# Minibinder variants against a Peptoniphilaceae single-stranded DNA-binding protein

The target is a single-stranded DNA-binding protein from Peptoniphilaceae.

Target sequence: MNMVTLYGRLTRDPELKYSQGGTASCYGIVAVDRGLSKEKRQQAEAAGQPTADFISVKAFGKTAELMANYFHKGNRIALEGRIQTGSYEKNGERVYTTNVIVNRLHFVESAKENGGGNGGSFAPMNGQTGYYEVDEKDVPF

Starting binder sequence: NHHHLSPEEERELRFLQALARHEINNIPDLMEMLKQTSDEEERAEIIDMIGFYSRSLPGTLEDIAAL

Predicted complex (target, then binder):
């Protein structure tokens, strides 16, 4: 099982692209707070060190379209996905990279903050937190 | 009224500076990955990621300048 859950803030508007075969893809950077204690946060800030992690995320198919259409720079985002690793050689050593492939998106902000539709007469049941569930079958392999 | 930045603005500045460093550092790493990748689909994804970071960085710098 390979599963990760992220809760953070998008740093930019997601960028939607289509492959030659017509599959949508979308890239983003999620800023995730490190959850430091007050003391450790103050120490990091005094030393000019970051208090968040920047995590590269990728989405494909329907998930990519939803991410690009419903999330904007500065929005809070909750997602479920899987870790995807890559690597390359540098100076004779293997360097490893990490991305998250998005499997499910959750809308943790109000529809207003996510730019929710103002003309949608059938907005998803108002009792829902404004989430759209997308399964992994939308991810191209 | 002697302060340019509130405590909240100072925290935002530190966040944006850290983001800019992340964006700046990722481009050379992605370019090195591209040199070592032969699969056409993988190369296209790396190129798209390079493009994404190259457009994201100026936006981060503009946000810094707006403080």
């Amino acid at each position: 099982m390979n599963m990760v859950t992220l809760y953070g803030r998008l740093t930019r508007d997601p960028e939607l692209k289509y492959s030659q075969g017509g599959t949508a893809s979308c890239y983003g950077i999620v800023a995730v707070d490190r959850g430091l204690s007050k003391e450790k946060r103050q120490q990091a800030e005094a030393a000019g060190q970051p208090t968040a992690d920047f995590i590269s995320v990728k989405a494909f198919g329907k998930t990519a379209e939803l991410m690009a259409n419903y999330f904007h720079k500065g929005n809070r985002i909750a997602l479920e996905g899987r870790i995807q690793t890559g690597s390359y050689e540098k100076n004779g050593e293997r360097v490893y990279t990490t991305n998250v492939i998005v499997n499910r998106l959750h809308f943790v902000e109000s529809a207003k903050e996510n730019g929710g539709g103002n003309g949608g007469s059938f907005a998803p049941m108002n009792g829902q937190t404004g989430y759209y569930e997308v399964d992994e079958k939308d991810v191209p392999f | 009224n002697h302060h340019h930045l509130s405590p909240e603005e100072e925290r935002e500045l530190r966040f944006l500076q850290a983001l800019a460093r992340h964006e700046i550092n990722n481009i050379p790493d992605l370019m090195e990955m591209l040199k070592q990748t032969s699969d056409e689909e993988e190369r296209a994804e790396i190129i798209d990621m390079i493009g994404f970071y190259s457009r994201s960085l100026p936006g981060t710098l503009e946000d810094i300048a707006a403080l």

All structures and binding outcomes here are computed predictions, and none has been checked by experiment.

## 1. R14S and A18F

Together, R14S and A18F are predicted to diminish binding sharply, so the starting design remains the running best. In the binder's first helix, R14 originally hydrogen bonds to the backbone of target E45, and A18 sits against target F54. The variant cannot be placed reliably on the target. Serine may be too short for that bond, and phenylalanine may crowd a space suited to alanine.

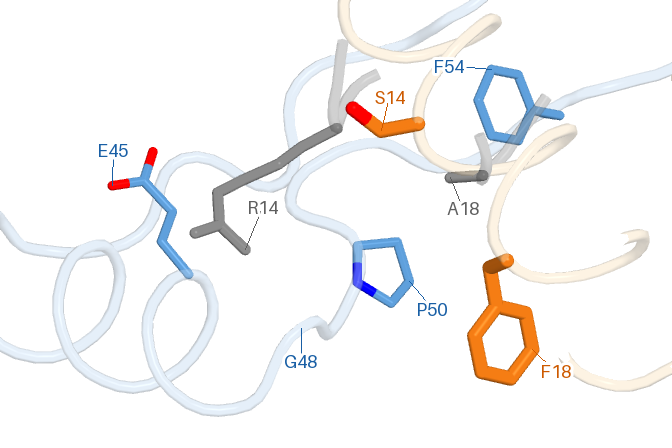
R14S and A18F overlaid on the earlier pose near target E45, G48, P50 and F54, with old side chains gray, new ones orange and target residues blue. The close-ups each come from a single predicted structure, whose polar contacts are dashed; the description keeps to bonds found in a majority of the models.

## 2. D29L and T60V

The variant carrying D29L and T60V scores far below the starting design and is dropped. Binder D29 in the first helix hydrogen bonds to target Y88, as binder T60 in the second does to target R12. The nonpolar replacements still touch these partners but cannot form the bonds, and binder S56 loses its backbone bond to R12 too. These losses probably outweigh a new salt bridge between binder R14 and target E45.

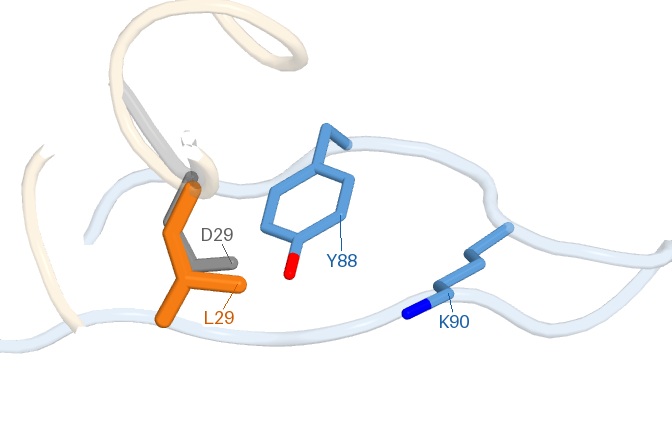
D29L beside target Y88 and K90.

## 3. R14D and E45I

Predicted affinity is lower with R14D and E45I, and neither is kept. The short aspartate at binder position 14 finds no lasting partner. In the second helix, binder E45 gives up a salt bridge with target K58 and contact with F60, while its replacement leans on target Y27. The hydrogen bond from binder Y53 to target S56 also disappears, so the cost may come from several places.

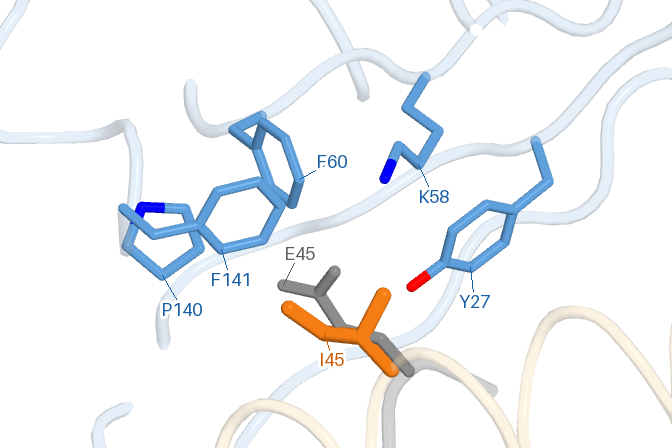
Binder E45I with target Y27, K58, F60, P140 and F141.

## 4. H22F and G59A

The pair H22F and G59A is predicted to boost binding, and this variant becomes the running best. Binder F22 meets target I29 and F54 just as histidine did, but its nonpolar ring plausibly suits that hydrophobic patch better. Binder A59 adds close contact with target R12, and alanine generally favors a helix more than glycine does. Binder R11 also comes to rest against target E45. Neither replacement can be credited alone.

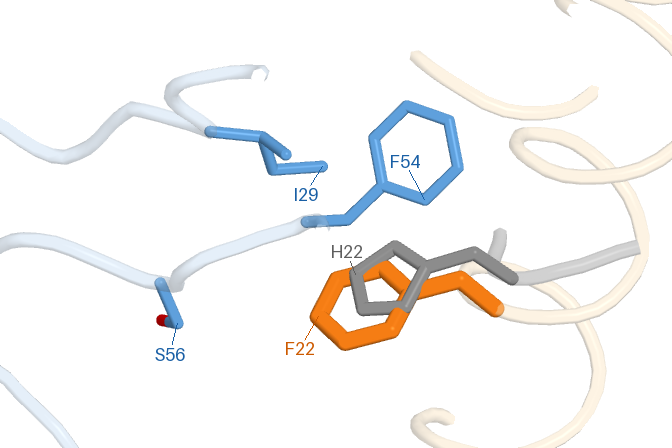
H22F with target I29, F54 and S56.

## 5. R14I and D29A

Adding R14I and D29A gives a better predicted binder, and both join H22F and G59A in the running best. Binder position 14 trades its bond to the backbone of target E45 for contact with the target loop of G48, Q49 and P50. Binder A18 now reaches P50 as well. Binder A29 stays against target Y88 without the former hydrogen bond. A snug nonpolar fit along the loop may more than repay the lost bonds.

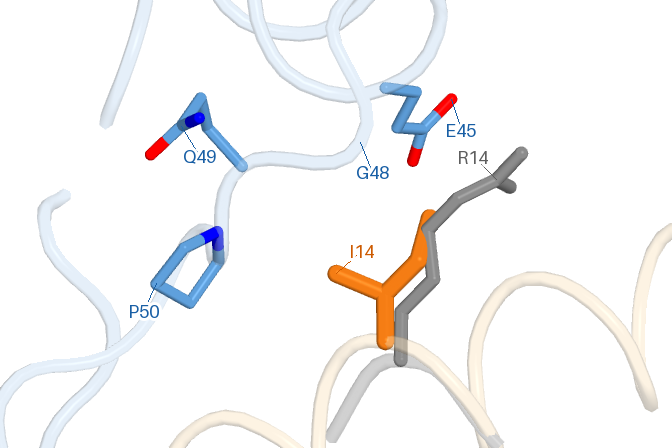
R14I near target E45, G48, Q49 and P50.

## 6. A29F and Y53W

A29F with Y53W is predicted to destabilize the complex greatly, leaving the running best unchanged. Binder W53 still touches target I29, but the hydrogen bond that tyrosine made to target S56 is gone. Binder F29 meets only target Y88, which alanine already reached. The missing hydroxyl or the added bulk could be responsible, and a new contact between binder E45 and target Y27 does not compensate.

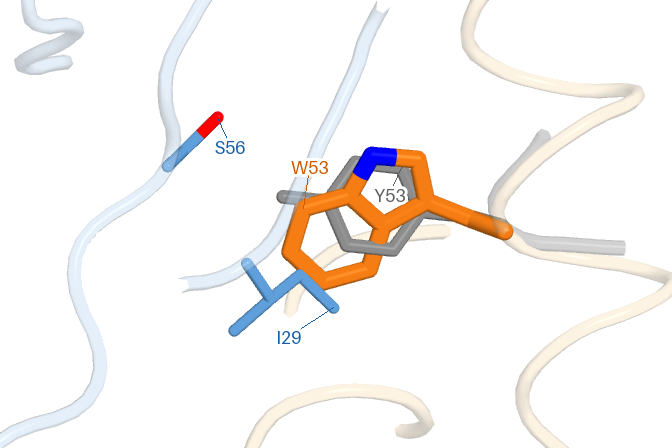
Y53W beside target I29 and S56.

## 7. S56E and A59L

With S56E and A59L, the design scores below the running best and is set aside. Both second-helix positions face target R12. Binder E56 touches the arginine but loses the backbone hydrogen bond seen with serine, and it forms no salt bridge despite its opposite charge. Binder L59 keeps contact with R12 and shows a backbone bond to it. Smaller side chains may simply fit better around this arginine.

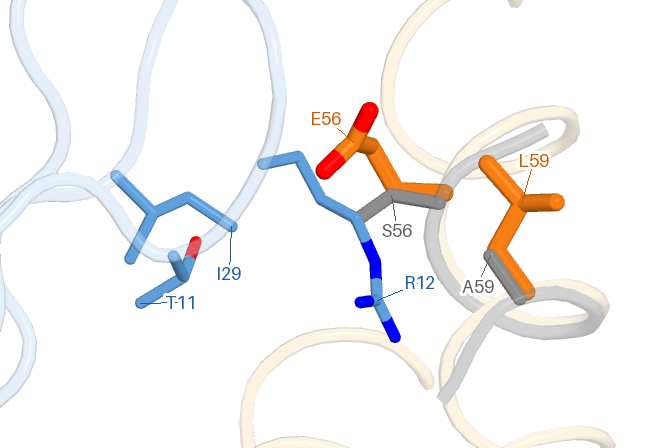
S56E and A59L near target T11, R12 and I29.

## 8. L30N and S56Q

Predicted affinity is essentially unchanged by L30N and S56Q, and they are not carried forward. Binder position 30 has no persistent target contact in either form. Binder Q56 exchanges the backbone bond to target R12 for a hydrogen bond to target E15, while still touching R12. Binder M33 gains contact with target G86 and S87, and binder D48 bonds to target Y27. Gains and losses appear to cancel.

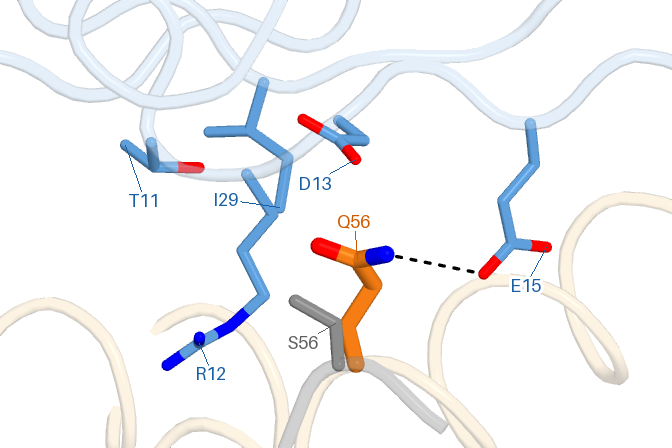
S56Q among target T11, R12, D13, E15 and I29.

## 9. H4N and S56Q

Pairing S56Q with H4N yields a poorer predicted binder than the running best, which stands. Binder Q56 again touches target R12 and bonds to target E15, while binder position 4, in a loop, has no regular partner before or after. This time binder E45 loses contact with target F60. The contacts do not clearly explain the decline, but neither glutamine variant suggests an advantage over serine.

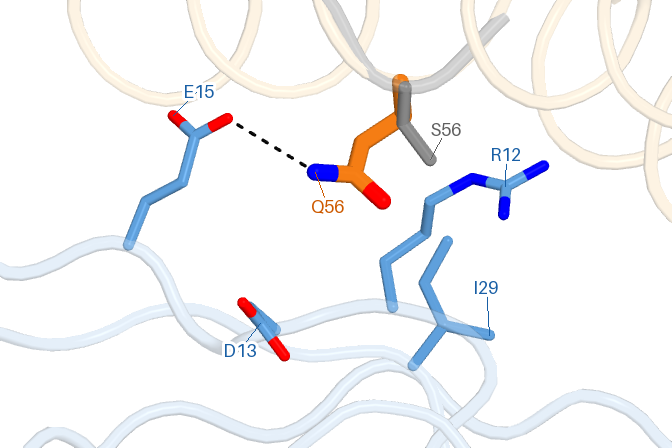
S56Q with target R12, D13, E15 and I29.

## 10. L19I and F22I

Predicted affinity is much lower after L19I and F22I, so both are discarded. Binder L19 and F22 lie a helical turn apart, and each spans target I29 and F54. Both isoleucines keep F54 but lose I29, and binder F52 loses I29 too. Isoleucine branches close to the backbone, so it may lack the reach to cover this patch despite being hydrophobic.

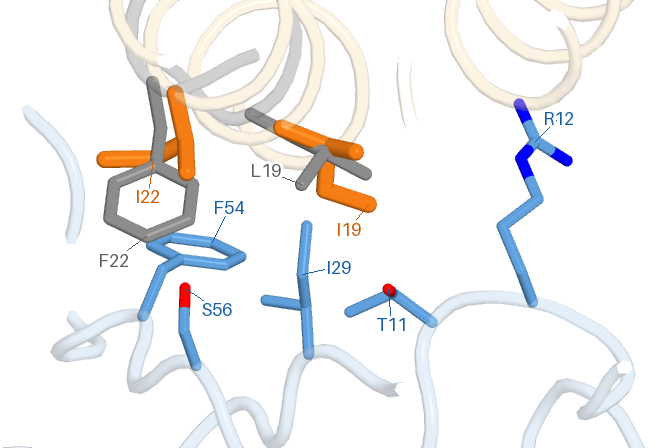
L19I and F22I with target T11, R12, I29, F54 and S56.

## 11. F52L and S56K

The combination of F52L and S56K scores far below the running best and is not adopted. Beforehand, binder F52 lies across target Y27, G28 and I29, and binder S56 has a backbone bond to target R12. The variant's placement is too uncertain to assign new contacts. Leucine may cover the target strand less well than a flat ring, and lysine could be repelled by R12.

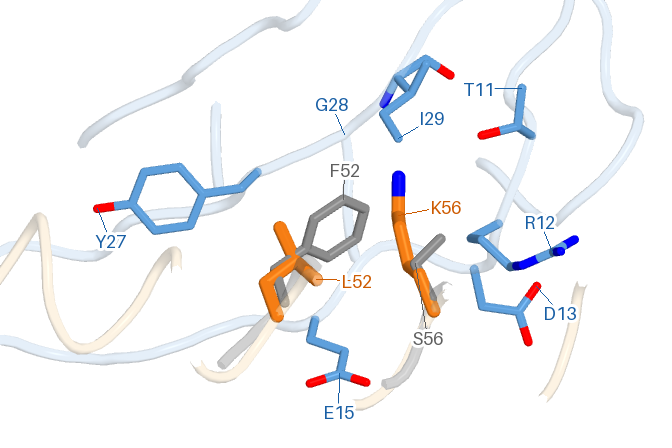
F52L and S56K overlaid on the earlier pose, near target R12, E15, Y27, G28 and I29.

## 12. F22W and S56N

Introducing F22W and S56N is predicted to diminish binding substantially, and the running best holds. Binder W22 keeps target I29 and F54 and extends to target S56, but binder L19 loses I29, perhaps displaced by the larger ring. Binder N56 touches target R12 without the earlier backbone bond. A new salt bridge from binder E12 to target R9 is not enough to offset these changes.

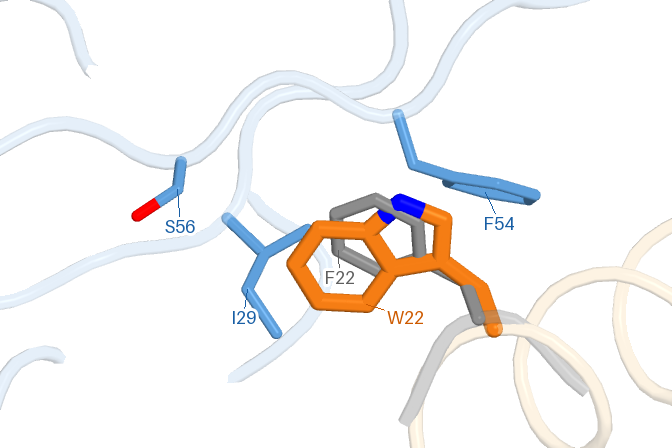
F22W beside target I29, F54 and S56.

## 13. L19M and M33R

L19M plus M33R makes a much poorer predicted binder, and neither is retained. Binder M19 holds on to target T11 and F54 but no longer meets I29. Binder R33 lies against target Y88 as methionine did, now bringing a charge to that contact. Leucine's shape may matter at position 19, although the arginine could share the blame.

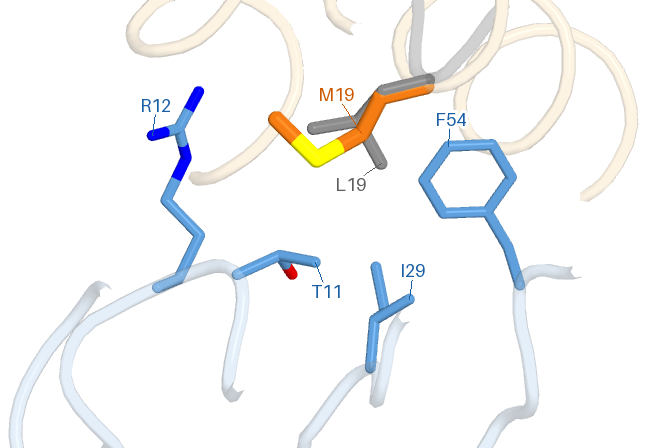
L19M among target T11, R12, I29 and F54.

## 14. L19N and F22L

The replacements L19N and F22L are predicted to destabilize the complex and are left behind. Binder N19 gains a hydrogen bond to target T11 and keeps F54, but loses I29. Binder L22 preserves contact with target I29 and F54, and binder F15 newly touches target T11. The added bond seems insufficient to make up for thinner nonpolar coverage of the patch.

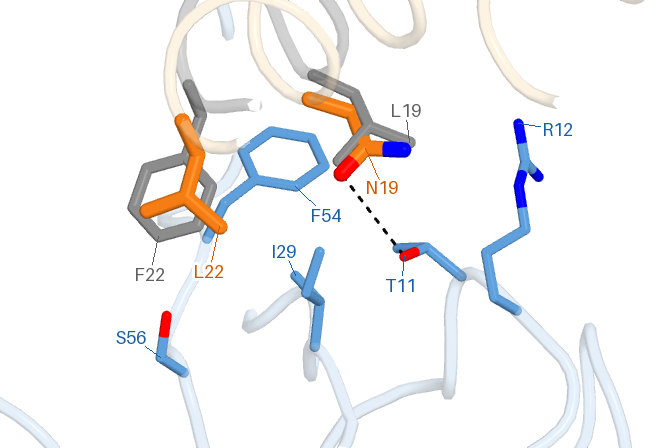
L19N and F22L near target T11, R12, I29, F54 and S56.

## 15. R11V and M49F

A variant with R11V and M49F scores below the running best, which stays in place. Binder V11 still touches target E45, though without a positive charge to complement it. In the second helix, binder F49 retains methionine's contacts with target Y27 and K58 and adds N99. The contacts alone do not explain the result, but a flexible chain may suit position 49 better than a rigid ring.

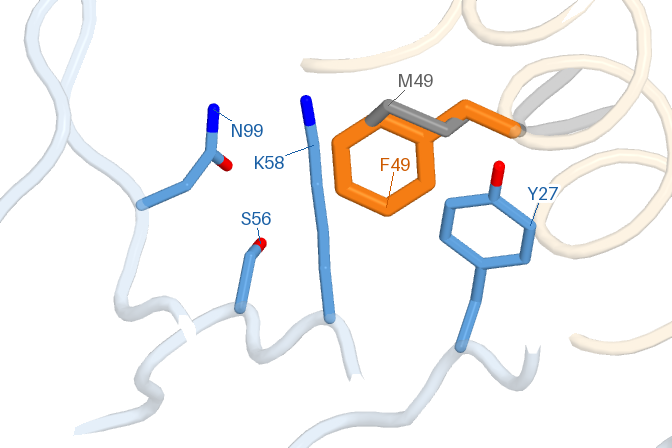
M49F with target Y27, S56, K58 and N99.

## 16. M33N and F52S

With M33N and F52S, predicted affinity is far lower, and the variant is dropped. Binder N33 leaves target Y88 and only grazes K90. Binder S52 hydrogen bonds to target R12 instead of covering Y27, G28 and I29, and the binder as a whole sits differently. Swapping two large hydrophobic side chains for small polar ones probably removes support for the original arrangement.

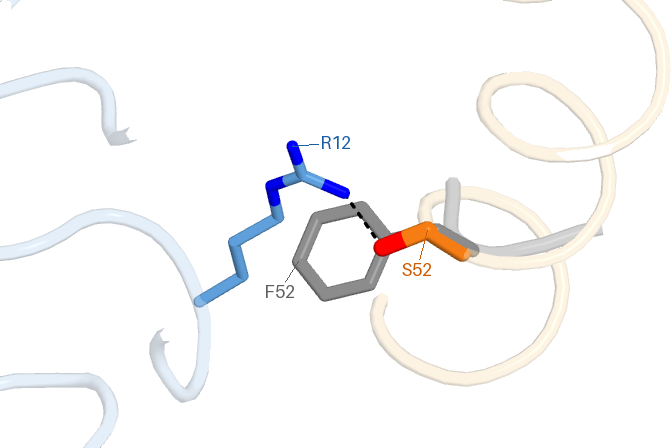
F52S near target R12, with the old binder overlaid on the new pose.

## 17. I14V and F52I

I14V and F52I are predicted to destabilize the complex severely, so the running best is unchanged. The shorter binder V14 reaches target G48 and Q49 but not P50. Binder I52 touches target E15 and Y27 while giving up G28 and I29. Both replacements remain hydrophobic, which suggests that size and shape matter at one or both sites.

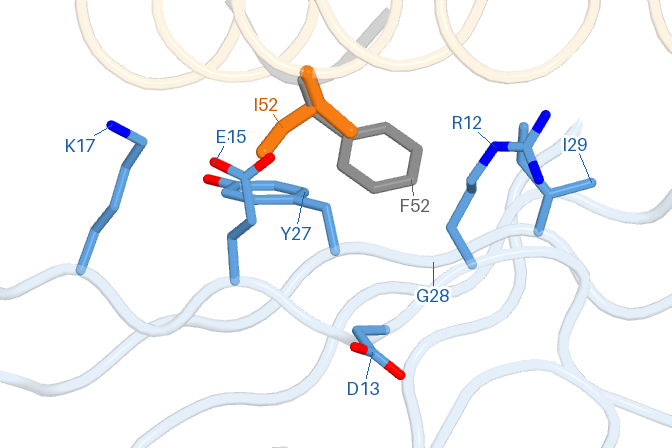
F52I with target residues including E15, Y27, G28 and I29.

## 18. L19A and A59D

Combining L19A with A59D is predicted to diminish binding, and neither goes forward. Binder A19 keeps only target F54, losing T11 and I29. Binder D59 rests against target R12 as alanine did, with no salt bridge. The variant thus appears to surrender hydrophobic contact without gaining a useful charge pair.

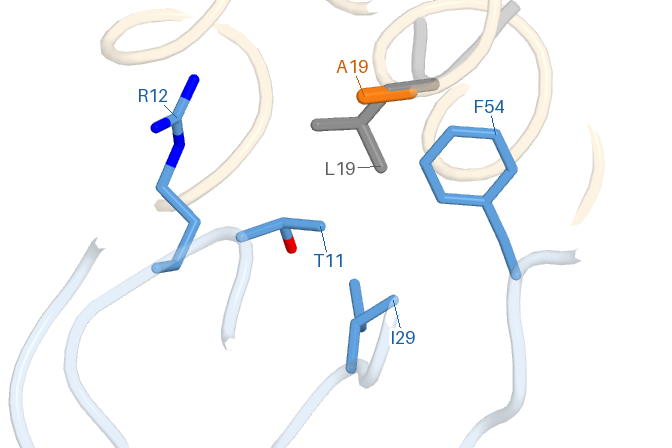
L19A beside target T11, R12, I29 and F54.

## 19. F22I and M49W

The design with F22I and M49W is a poorer predicted binder and is not kept. Binder I22 again touches target F54 but misses I29. Binder W49 spreads beyond target Y27 and K58 to target S56, V57 and N99, while binder E45 loses target F60. The broader footprint of tryptophan either fails to repay those losses or carries a cost of its own.

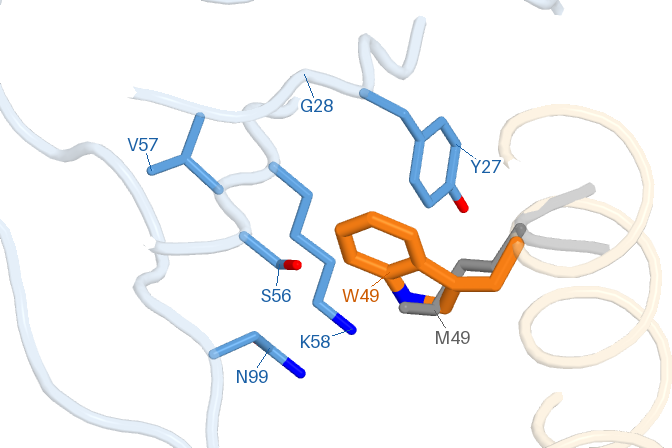
M49W among target Y27, G28, S56, V57, K58 and N99.

## The final design and what the predictions favor

The overall best is variant 5, which carries R14I, H22F, D29A and G59A. It scores far above the starting design, and its interface is modeled with confidence.

Final binder sequence: NHHHLSPEEERELIFLQALARFEINNIPALMEMLKQTSDEEERAEIIDMIGFYSRSLPATLEDIAAL

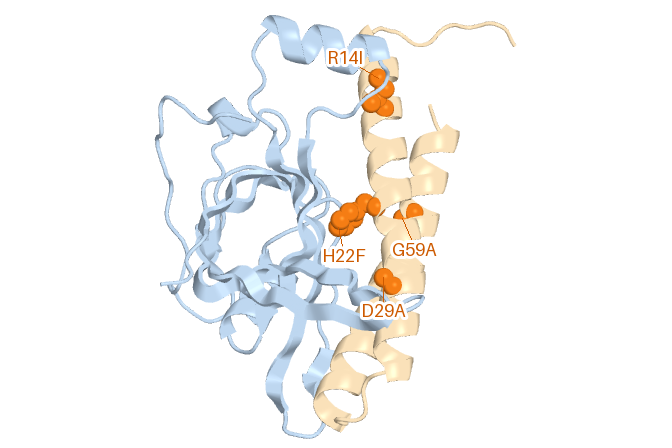
The final complex, with the target pale blue, the binder pale orange and the side chains from R14I, H22F, D29A and G59A as orange spheres.

The predictions favor a closely fitted hydrophobic cover over target I29 and F54, though replacements come in pairs and preferences at single positions are inferred. Binder L19 and F22 span both residues, with F15 and a small A18 beside F54, while binder F52 lies across target Y27, G28 and I29. Every variant that replaces L19, F22 or F52 has lower predicted affinity, often with a lost I29 contact. Toward the edges, the favored binder has I14 against the target's G48 to P50 loop, A29 and M33 against target Y88, and a flexible M49 against target Y27 and K58.

Polar contacts surround this core. The favored design bonds binder Y53 to target S56 and binder Q36 to the backbone of target E89, and it pairs binder E45 with target K58 and binder R55 with target E15. Target R12 is best served by small binder residues at 56 and 59, a hydrogen-bonding T60 and an acidic D63. The predictions argue against bulky or charged residues at binder positions 56 and 59, aromatic rings at 49, tryptophan at 22 or 53, and any replacement that gains a peripheral contact while uncovering target I29.